This site on a Roadblock/LAMTOR2 domain-containing protein from Thermocladium poses a mixed chemical problem: a binder must cover aromatic and aliphatic side chains while accommodating the polar loops and charges around them. All structures and binding effects described here come from computation, not experiment.

Target sequence: MQGSFSGSIKNYIDELMNNVSDIELVGLATSNGFPIAIQGRGSMDNINSKMVSAFIASIISDVNKNLKAANMGGDVESLTILTSNSQILLRRKGDLIIIIKAAVDADTNLLLYLINQDPF

Starting nanobody: QVQLVESGGGLVQAGGSLRLSCAASGRTSSIIMMGWFRQAPGKERESVAAIDVENGETHYADSVKGRFTISRDNSKNTVYLQMNSLKPEDTAVYYCAAVLEDPDGGSNITLYWGQGTQVTVSS

Predicted complex (target, then binder):
């Protein structure tokens, strides 16, 4: 179980990073901010993994709180953020949250497909 | 390389307490976070508690808040999970985990797991 879990995560991340050049970072963290796997390249090569994990946990929590306060639904399942220079996709599966950061002009439909092909 | 060794698991009746320990050895200076996960038969592994080894911040799963406490000793090589008010649904193999940062810093991390210790809570 332990080796299968870690090996599957590594293979998923490696496949994404190796096969989609527009992806700059792929990460996996728990909803409470524990980093599980984070791999970046280019501008993301030296990003702080604890900051990525904190970002994931904080943004999901804040969106959930605001949606609840506005009476606009339940827990976030997926979030896509377009900035001036990037696409950031978050997807929750159980206790785990997957993040993909890619170039702003990356194929969004491809990224959405890939983030849903998790090995868990 | 880091080795993690859990201890303290066992059989306990509902409402009881257990204290798990996890001793880390090897390249412990590279550890940035430690935590506890658990996995019940037929279920996915889930995070239970985590501690930031640099600033001491702690985080918990909602299902254990108020009942479980993660702590770290002054040597910073051992983390503990104090489990109080145990319930049958807490029955699982508990795994210690450590996150090591690449020596050059940045986005690459390595996750190490212990072998696990069984906790069984009977009604």
């Amino acid at each position: 179980m332990q080796g299968s879990f870690s090996g599957s995560i590594k293979n998923y991340i490696d496949e994404l990073m190796n096969n989609v050049s527009d992806i700059e970072l792929v990460g996996l963290a728990t909803s409470n901010g524990f980093p599980i796997a984070i791999q970046g390249r280019g501008s993301m090569d030296n990003i702080n993994s604890k900051m990525v994990s904190a970002f994931i946990a904080s943004i999901i929590s804040d969106v959930n709180k605001n949606l609840k306060a506005a009476n606009m639904g339940g827990d976030v399942e997926s979030l896509t953020i377009l900035t001036s220079n990037s696409q950031i996709l978050l997807r929750r599966k159980g206790d785990l949250i997957i993040i993909i950061k890619a170039a702003v002009d990356a194929d969004t439909n491809l990224l959405l497909y890939l983030i849903n092909q998790d090995p868990f | 390389q880091v080795q993690l060794v859990e201890s303290g698991g066992g059989l306990v009746q509902a409402g009881g307490s257990l204290r798990l320990s996890c001793a880390a050895s090897g390249r412990t200076s590279s550890i940035i976070m430690m935590g506890w996960f658990r996995q019940a038969p037929g279920k996915e592994r889930e995070s239970v508690a985590a501690i930031d080894v640099e600033n001491g911040e702690t985080h918990y799963a909602d299902s254990v808040k108020g009942r479980f406490t993660i702590s770290r000793d002054n040597s910073k090589n051992t983390v503990y999970l104090q489990m109080n008010s145990l319930k049958p649904e807490d029955t699982a193999v508990y795994y210690c985990a450590a996150v090591l940062e690449d020596p050059d810093g940045g986005s690459n991390i390595t996750l190490y797991w212990g072998q696990g210790t069984q906790v069984t809570v009977s009604s």

Numbering is sequential along each chain, not an antibody scheme. Initially, the binder's Met33, Phe37, Ala50, Ala97, Val99 and Leu111 surround target Phe34, while its Asp52 and Glu54 form salt bridges with target Lys50. Each design modifies the incumbent, the best design so far.

## Design 1: position 99

Val99Leu, in CDR3, is predicted to be severely damaging. Valine rests against the target's loop residues Phe34 and Pro35, whereas the leucine variant cannot be placed reliably. The longer side chain may not fit against this loop.

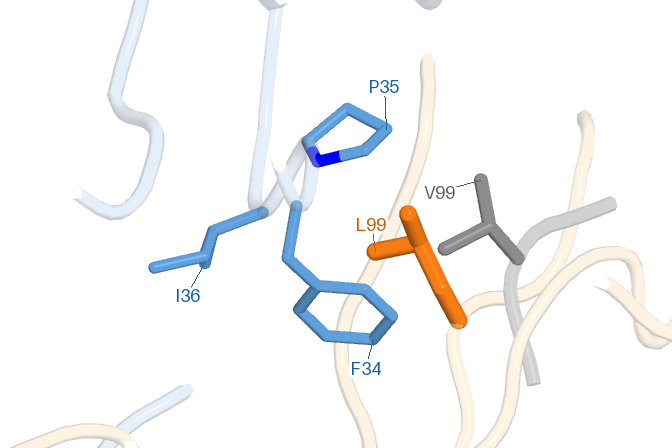
Val99Leu beside target Phe34, Pro35 and Ile36, with the old side chain gray, the new one orange and target residues blue. These views use one predicted model apiece and draw its polar contacts as dashes; the text goes by what most predictions agree on, which may be fewer bonds.

## Design 2: position 109

With Ile109Leu in CDR3, computed binding goes down. Isoleucine contacts target Pro35, Ala37 and Ser49; leucine exchanges Pro35 for Ile38. That exchange alone does not explain the decline, but losing beta branching may matter beside a target strand.

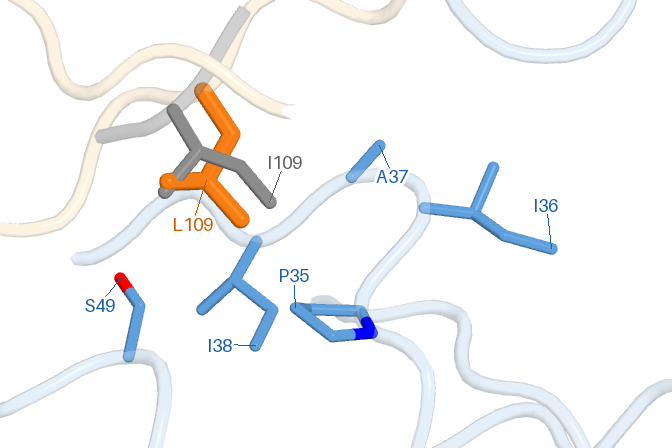
Ile109Leu with target Pro35 through Ile38 and Ser49.

## Design 3: position 52

Asp52Glu, in CDR2, underperforms in silico. Aspartate forms a salt bridge with Lys50 on a target helix, and with glutamate the binding arrangement becomes uncertain. Since charge is preserved, the extra length is the likely problem.

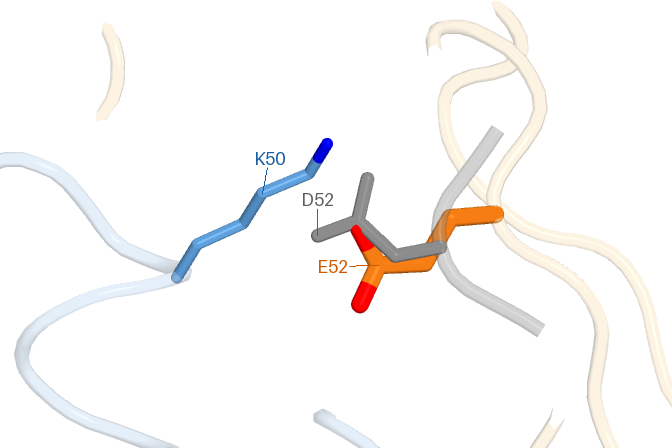
Asp52Glu beside target Lys50.

## Design 4: positions 33, 106 and 107

Met33Tyr + Gly106Met + Ser107Met is far less likely to bind, by the model. In the incumbent, CDR1's Met33 touches target Phe34, Pro35 and Lys50. In CDR3, Gly106 skims the target loop around Asn46, and Ser107 hydrogen-bonds to the backbone of target Gly40, Met44, Asp45 and Ile47. The variant has no dependable placement; added bulk is a plausible cause, but no single mutation can be blamed.

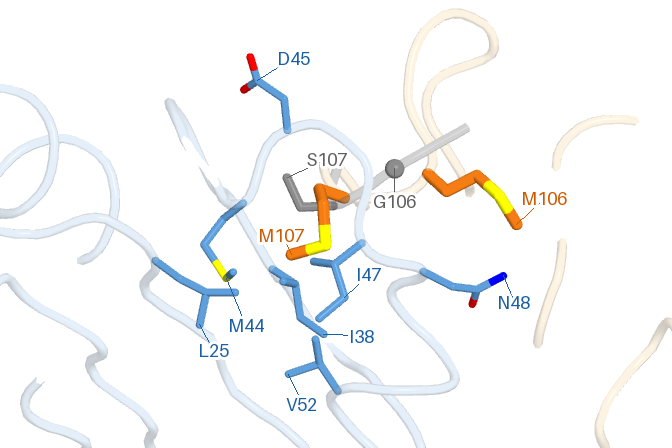
Gly106Met and Ser107Met near target Met44, Asp45, Ile47 and Asn48.

## Design 5: positions 32 and 111

Ile32Leu + Leu111Val is predicted to be tolerated, without displacing the incumbent. Either residue at CDR1 position 32 touches target Lys50. In CDR3, Val111 keeps leucine's contact with target Ile36 but loses Phe34, suggesting that this second contact is dispensable.

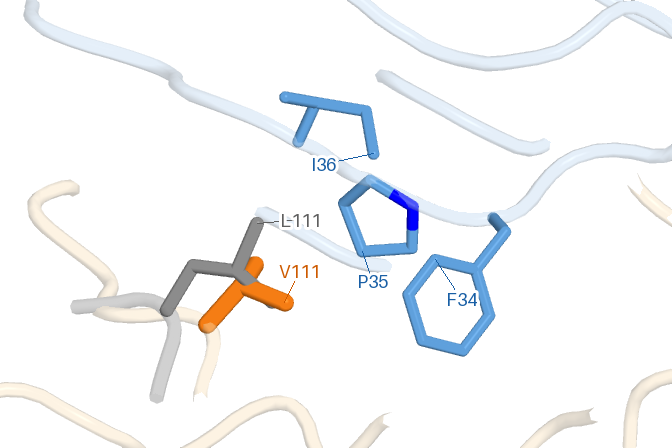
Leu111Val beside target Phe34, Pro35 and Ile36.

## Design 6: position 109

Ile109Tyr is predicted to destabilize the complex greatly. Isoleucine's fit against target Pro35, Ala37 and Ser49 gives way to an unresolved binding mode. A large aromatic ring probably exceeds the space along this strand.

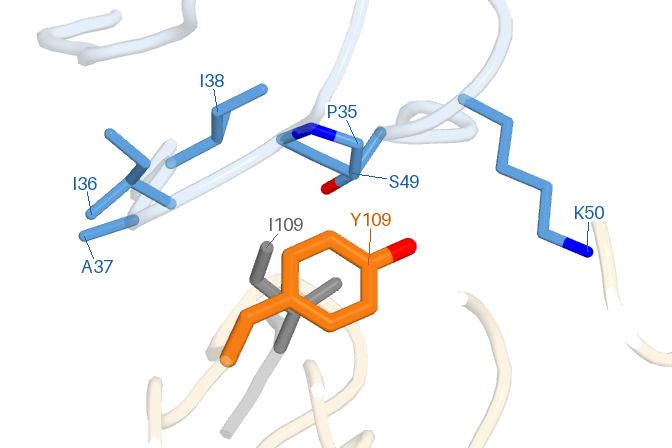
Ile109Tyr with target Pro35 through Ile38, Ser49 and Lys50.

## Design 7: positions 108 and 109

Asn108Ser + Ile109Met sends computed binding sharply down. Binder Asn108 only grazes target Ile38 through Gly40, while Ile109 sits against Pro35, Ala37 and Ser49. The variant yields no trustworthy contacts. Unbranched methionine is the likelier cause given the earlier results at 109, though it is not isolated.

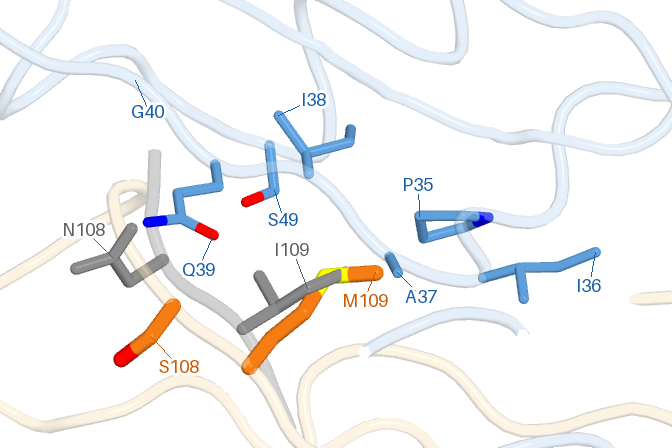
Asn108Ser and Ile109Met along target Pro35 through Gly40 and Ser49.

## Design 8: positions 52 and 105

Asp52Glu + Gly105Asn is predicted to be damaging, so the starting nanobody remains the incumbent. Asp52 pairs with target Lys50, and CDR3's Gly105 just brushes target Asn46; where their replacements sit is uncertain. The result resembles Asp52Glu alone, with no evident rescue by asparagine.

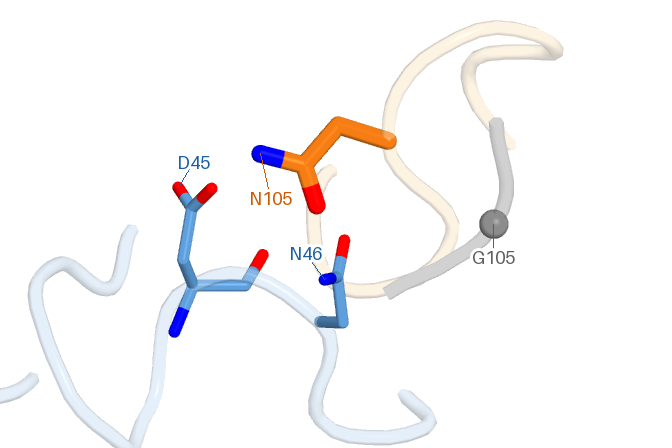
Gly105Asn near target Asp45 and Asn46, with the variant laid onto the earlier design's pose.

## Design 9: positions 99, 107 and 109

Val99Thr + Ser107Gly + Ile109Val far outperforms the incumbent in silico and replaces it. Thr99, similar to valine in shape, loses target Phe34 but stays against Pro35 and hydrogen-bonds to its backbone. Gly107 gives up serine's hydrogen bonds and bonds through its own backbone to target Ser49. Val109 retains beta branching and contact with target Ala37 and Ser49, while trading Pro35 for side-chain contact and backbone pairing with Ile38.

Nearby, binder Gly106 now pairs with the backbone of target Asn46 and Ile47, and Asn108 meets target Gln39, although Ala97 leaves Phe34. Smaller side chains may let CDR3's backbone settle closer, but the mutations' contributions cannot be separated.

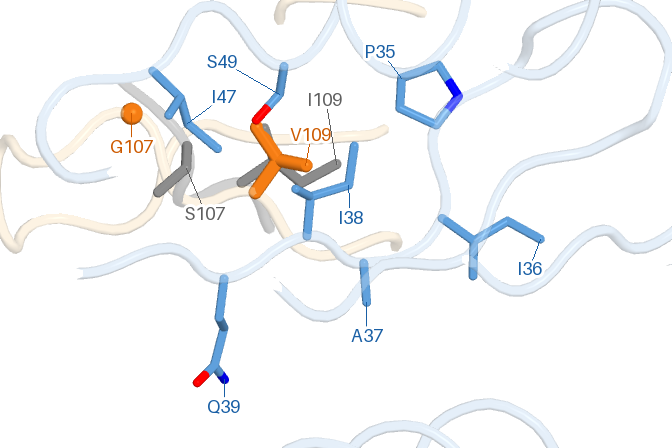
Ser107Gly and Ile109Val with target Pro35 through Gln39, Ile47 and Ser49.

## Design 10: positions 33 and 50

Met33Ile + Ala50Ser is predicted to be advantageous and is carried forward. Ile33 still touches target Phe34 and Pro35, and CDR2's Ser50 still touches Phe34, so these contacts do not explain the gain. Elsewhere, binder Ala97 regains Phe34 and Glu46 meets target Asp95, perhaps reflecting a small shift in seating.

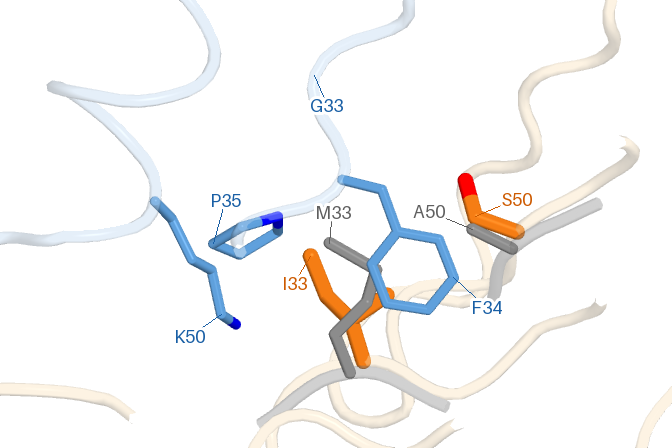
Met33Ile and Ala50Ser with target Gly33, Phe34, Pro35 and Lys50.

## Design 11: position 111

With Leu111Ala, computed binding goes up, giving a new incumbent. Alanine drops leucine's contact with target Phe34 but keeps both packing and backbone pairing with Ile36. Binder Glu44 and Arg45 now reach target Lys93 and Phe5, respectively, and Asp102 hydrogen-bonds to target Gln39. Removing bulk may allow these other regions to close in.

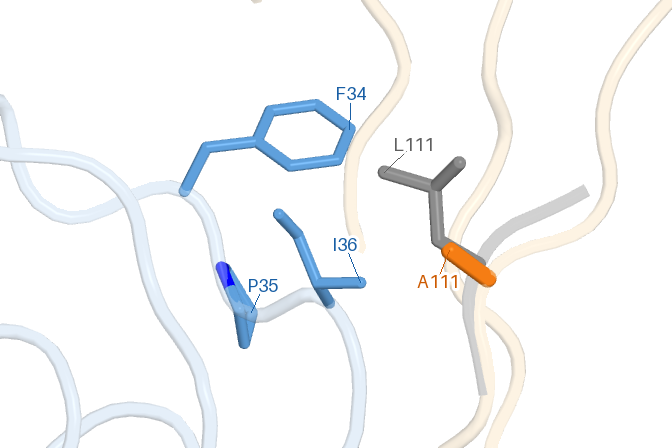
Leu111Ala beside target Phe34, Pro35 and Ile36.

## Design 12: position 33

Ile33Arg leaves computed binding about level, and isoleucine stays. Arginine keeps target Phe34, possibly through its aliphatic stem, but loses Pro35. A new hydrogen bond from binder His59 to the backbone of target Asn32 may compensate.

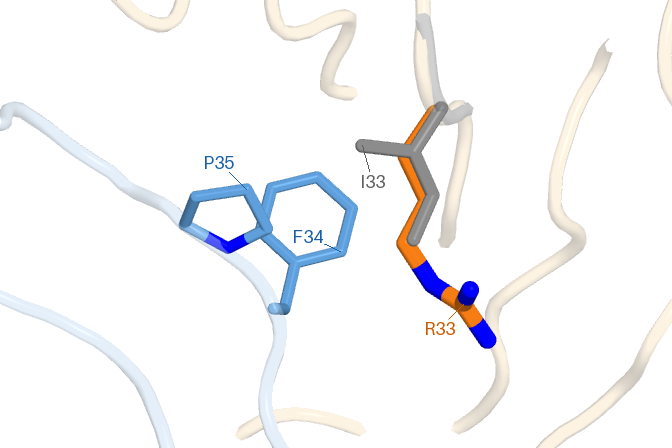
Ile33Arg beside target Phe34 and Pro35.

## Design 13: positions 102, 107 and 111

Asp102Ser + Gly107Arg + Ala111Ile is less likely to bind, by the model. Ser102 loses the hydrogen bond to target Gln39. Arg107 adds contact with target Asn46 and Ile47, and Ile111 with Phe34, both keeping their backbone bonds. However, binder Glu44, Arg45 and Ala97 lose their partners. This largely reverses the contact gains of Leu111Ala, implicating bulk at 111 without isolating it.

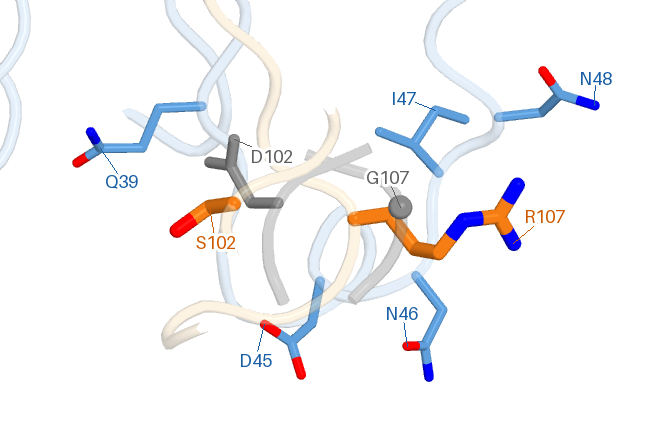
Asp102Ser and Gly107Arg with target Gln39 and Asp45 through Asn48.

## Design 14: positions 97 and 111

Ala97Ile + Ala111Thr, both in CDR3, underperforms badly in silico. Despite its size, Ile97 loses alanine's contact with target Phe34. Thr111 adds a hydrogen bond to the backbone of target Ile36, and binder Phe37 gains target Ile36 and Leu96. Meanwhile, binder Glu44, Ser47 and Asp102 part from target Lys93, Thr30 and Gln39, respectively. Either enlargement could be shifting the binder out of position.

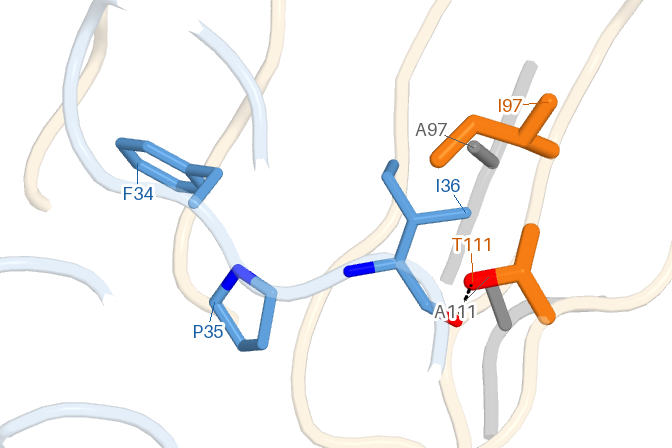
Ala97Ile and Ala111Thr beside target Phe34, Pro35 and Ile36.

## Design 15: positions 33, 52 and 107

Ile33Leu + Asp52Thr + Gly107Asp is predicted to destabilize the complex severely. Leu33 preserves contact with target Phe34 and Pro35, but neutral Thr52 loses the Lys50 salt bridge. Asp107 leans on target Asn46 and Ile47 instead of bonding to Ser49, and the bonds from binder Asp102 to Gln39 and Gly106 to Ile47 disappear. Both the missing charge pair and a disturbed CDR3 could contribute.

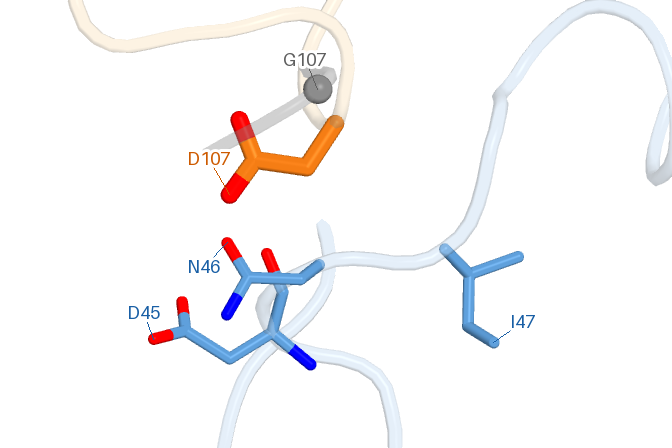
Gly107Asp near target Asp45, Asn46 and Ile47.

## What the predictions favor

Design 11 is the best overall, far outperforming the start in silico with a confidently modelled interface. It carries Met33Ile + Ala50Ser + Val99Thr + Ser107Gly + Ile109Val + Leu111Ala.

Final sequence: QVQLVESGGGLVQAGGSLRLSCAASGRTSSIIIMGWFRQAPGKERESVASIDVENGETHYADSVKGRFTISRDNSKNTVYLQMNSLKPEDTAVYYCAATLEDPDGGGNVTAYWGQGTQVTVSS

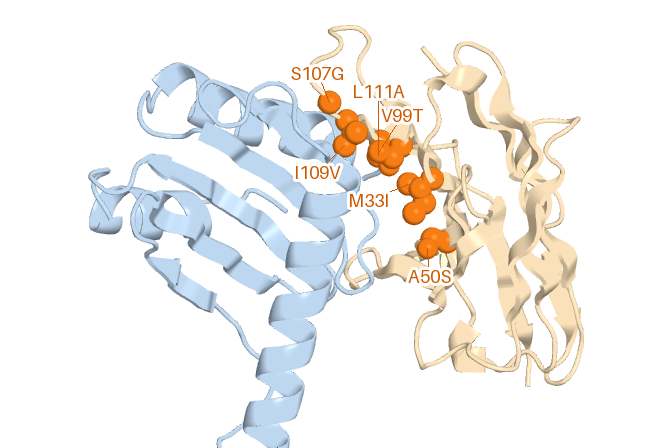
The final complex, with the target pale blue, the binder pale orange and side chains that differ from the start as orange spheres.

The predictions favor a compact CDR3 that hydrogen-bonds through its backbone: Ala111 to target Ile36, beta-branched Val109 to Ile38, and glycines 106 and 107 to Asn46, Ile47 and Ser49. Position 99 suits a short side chain, with threonine also reaching the backbone of target Pro35. Binder Asp102 and Asn108 supply polar partners for target Gln39.

Around target Phe34, the favored binder lining is Ile33, aromatic Phe37, and small Ser50 and Ala97, with some latitude at 33. Target Lys50 is met by acidic Asp52 and Glu54, and position 52 prefers the shorter acid. By the model, the changes to avoid are leucine at 99, bulky or non-beta-branched residues at 109, and added size at 111. Enlarging 97, 106 or 107 also looks unfavorable, though that evidence comes only from combined mutations.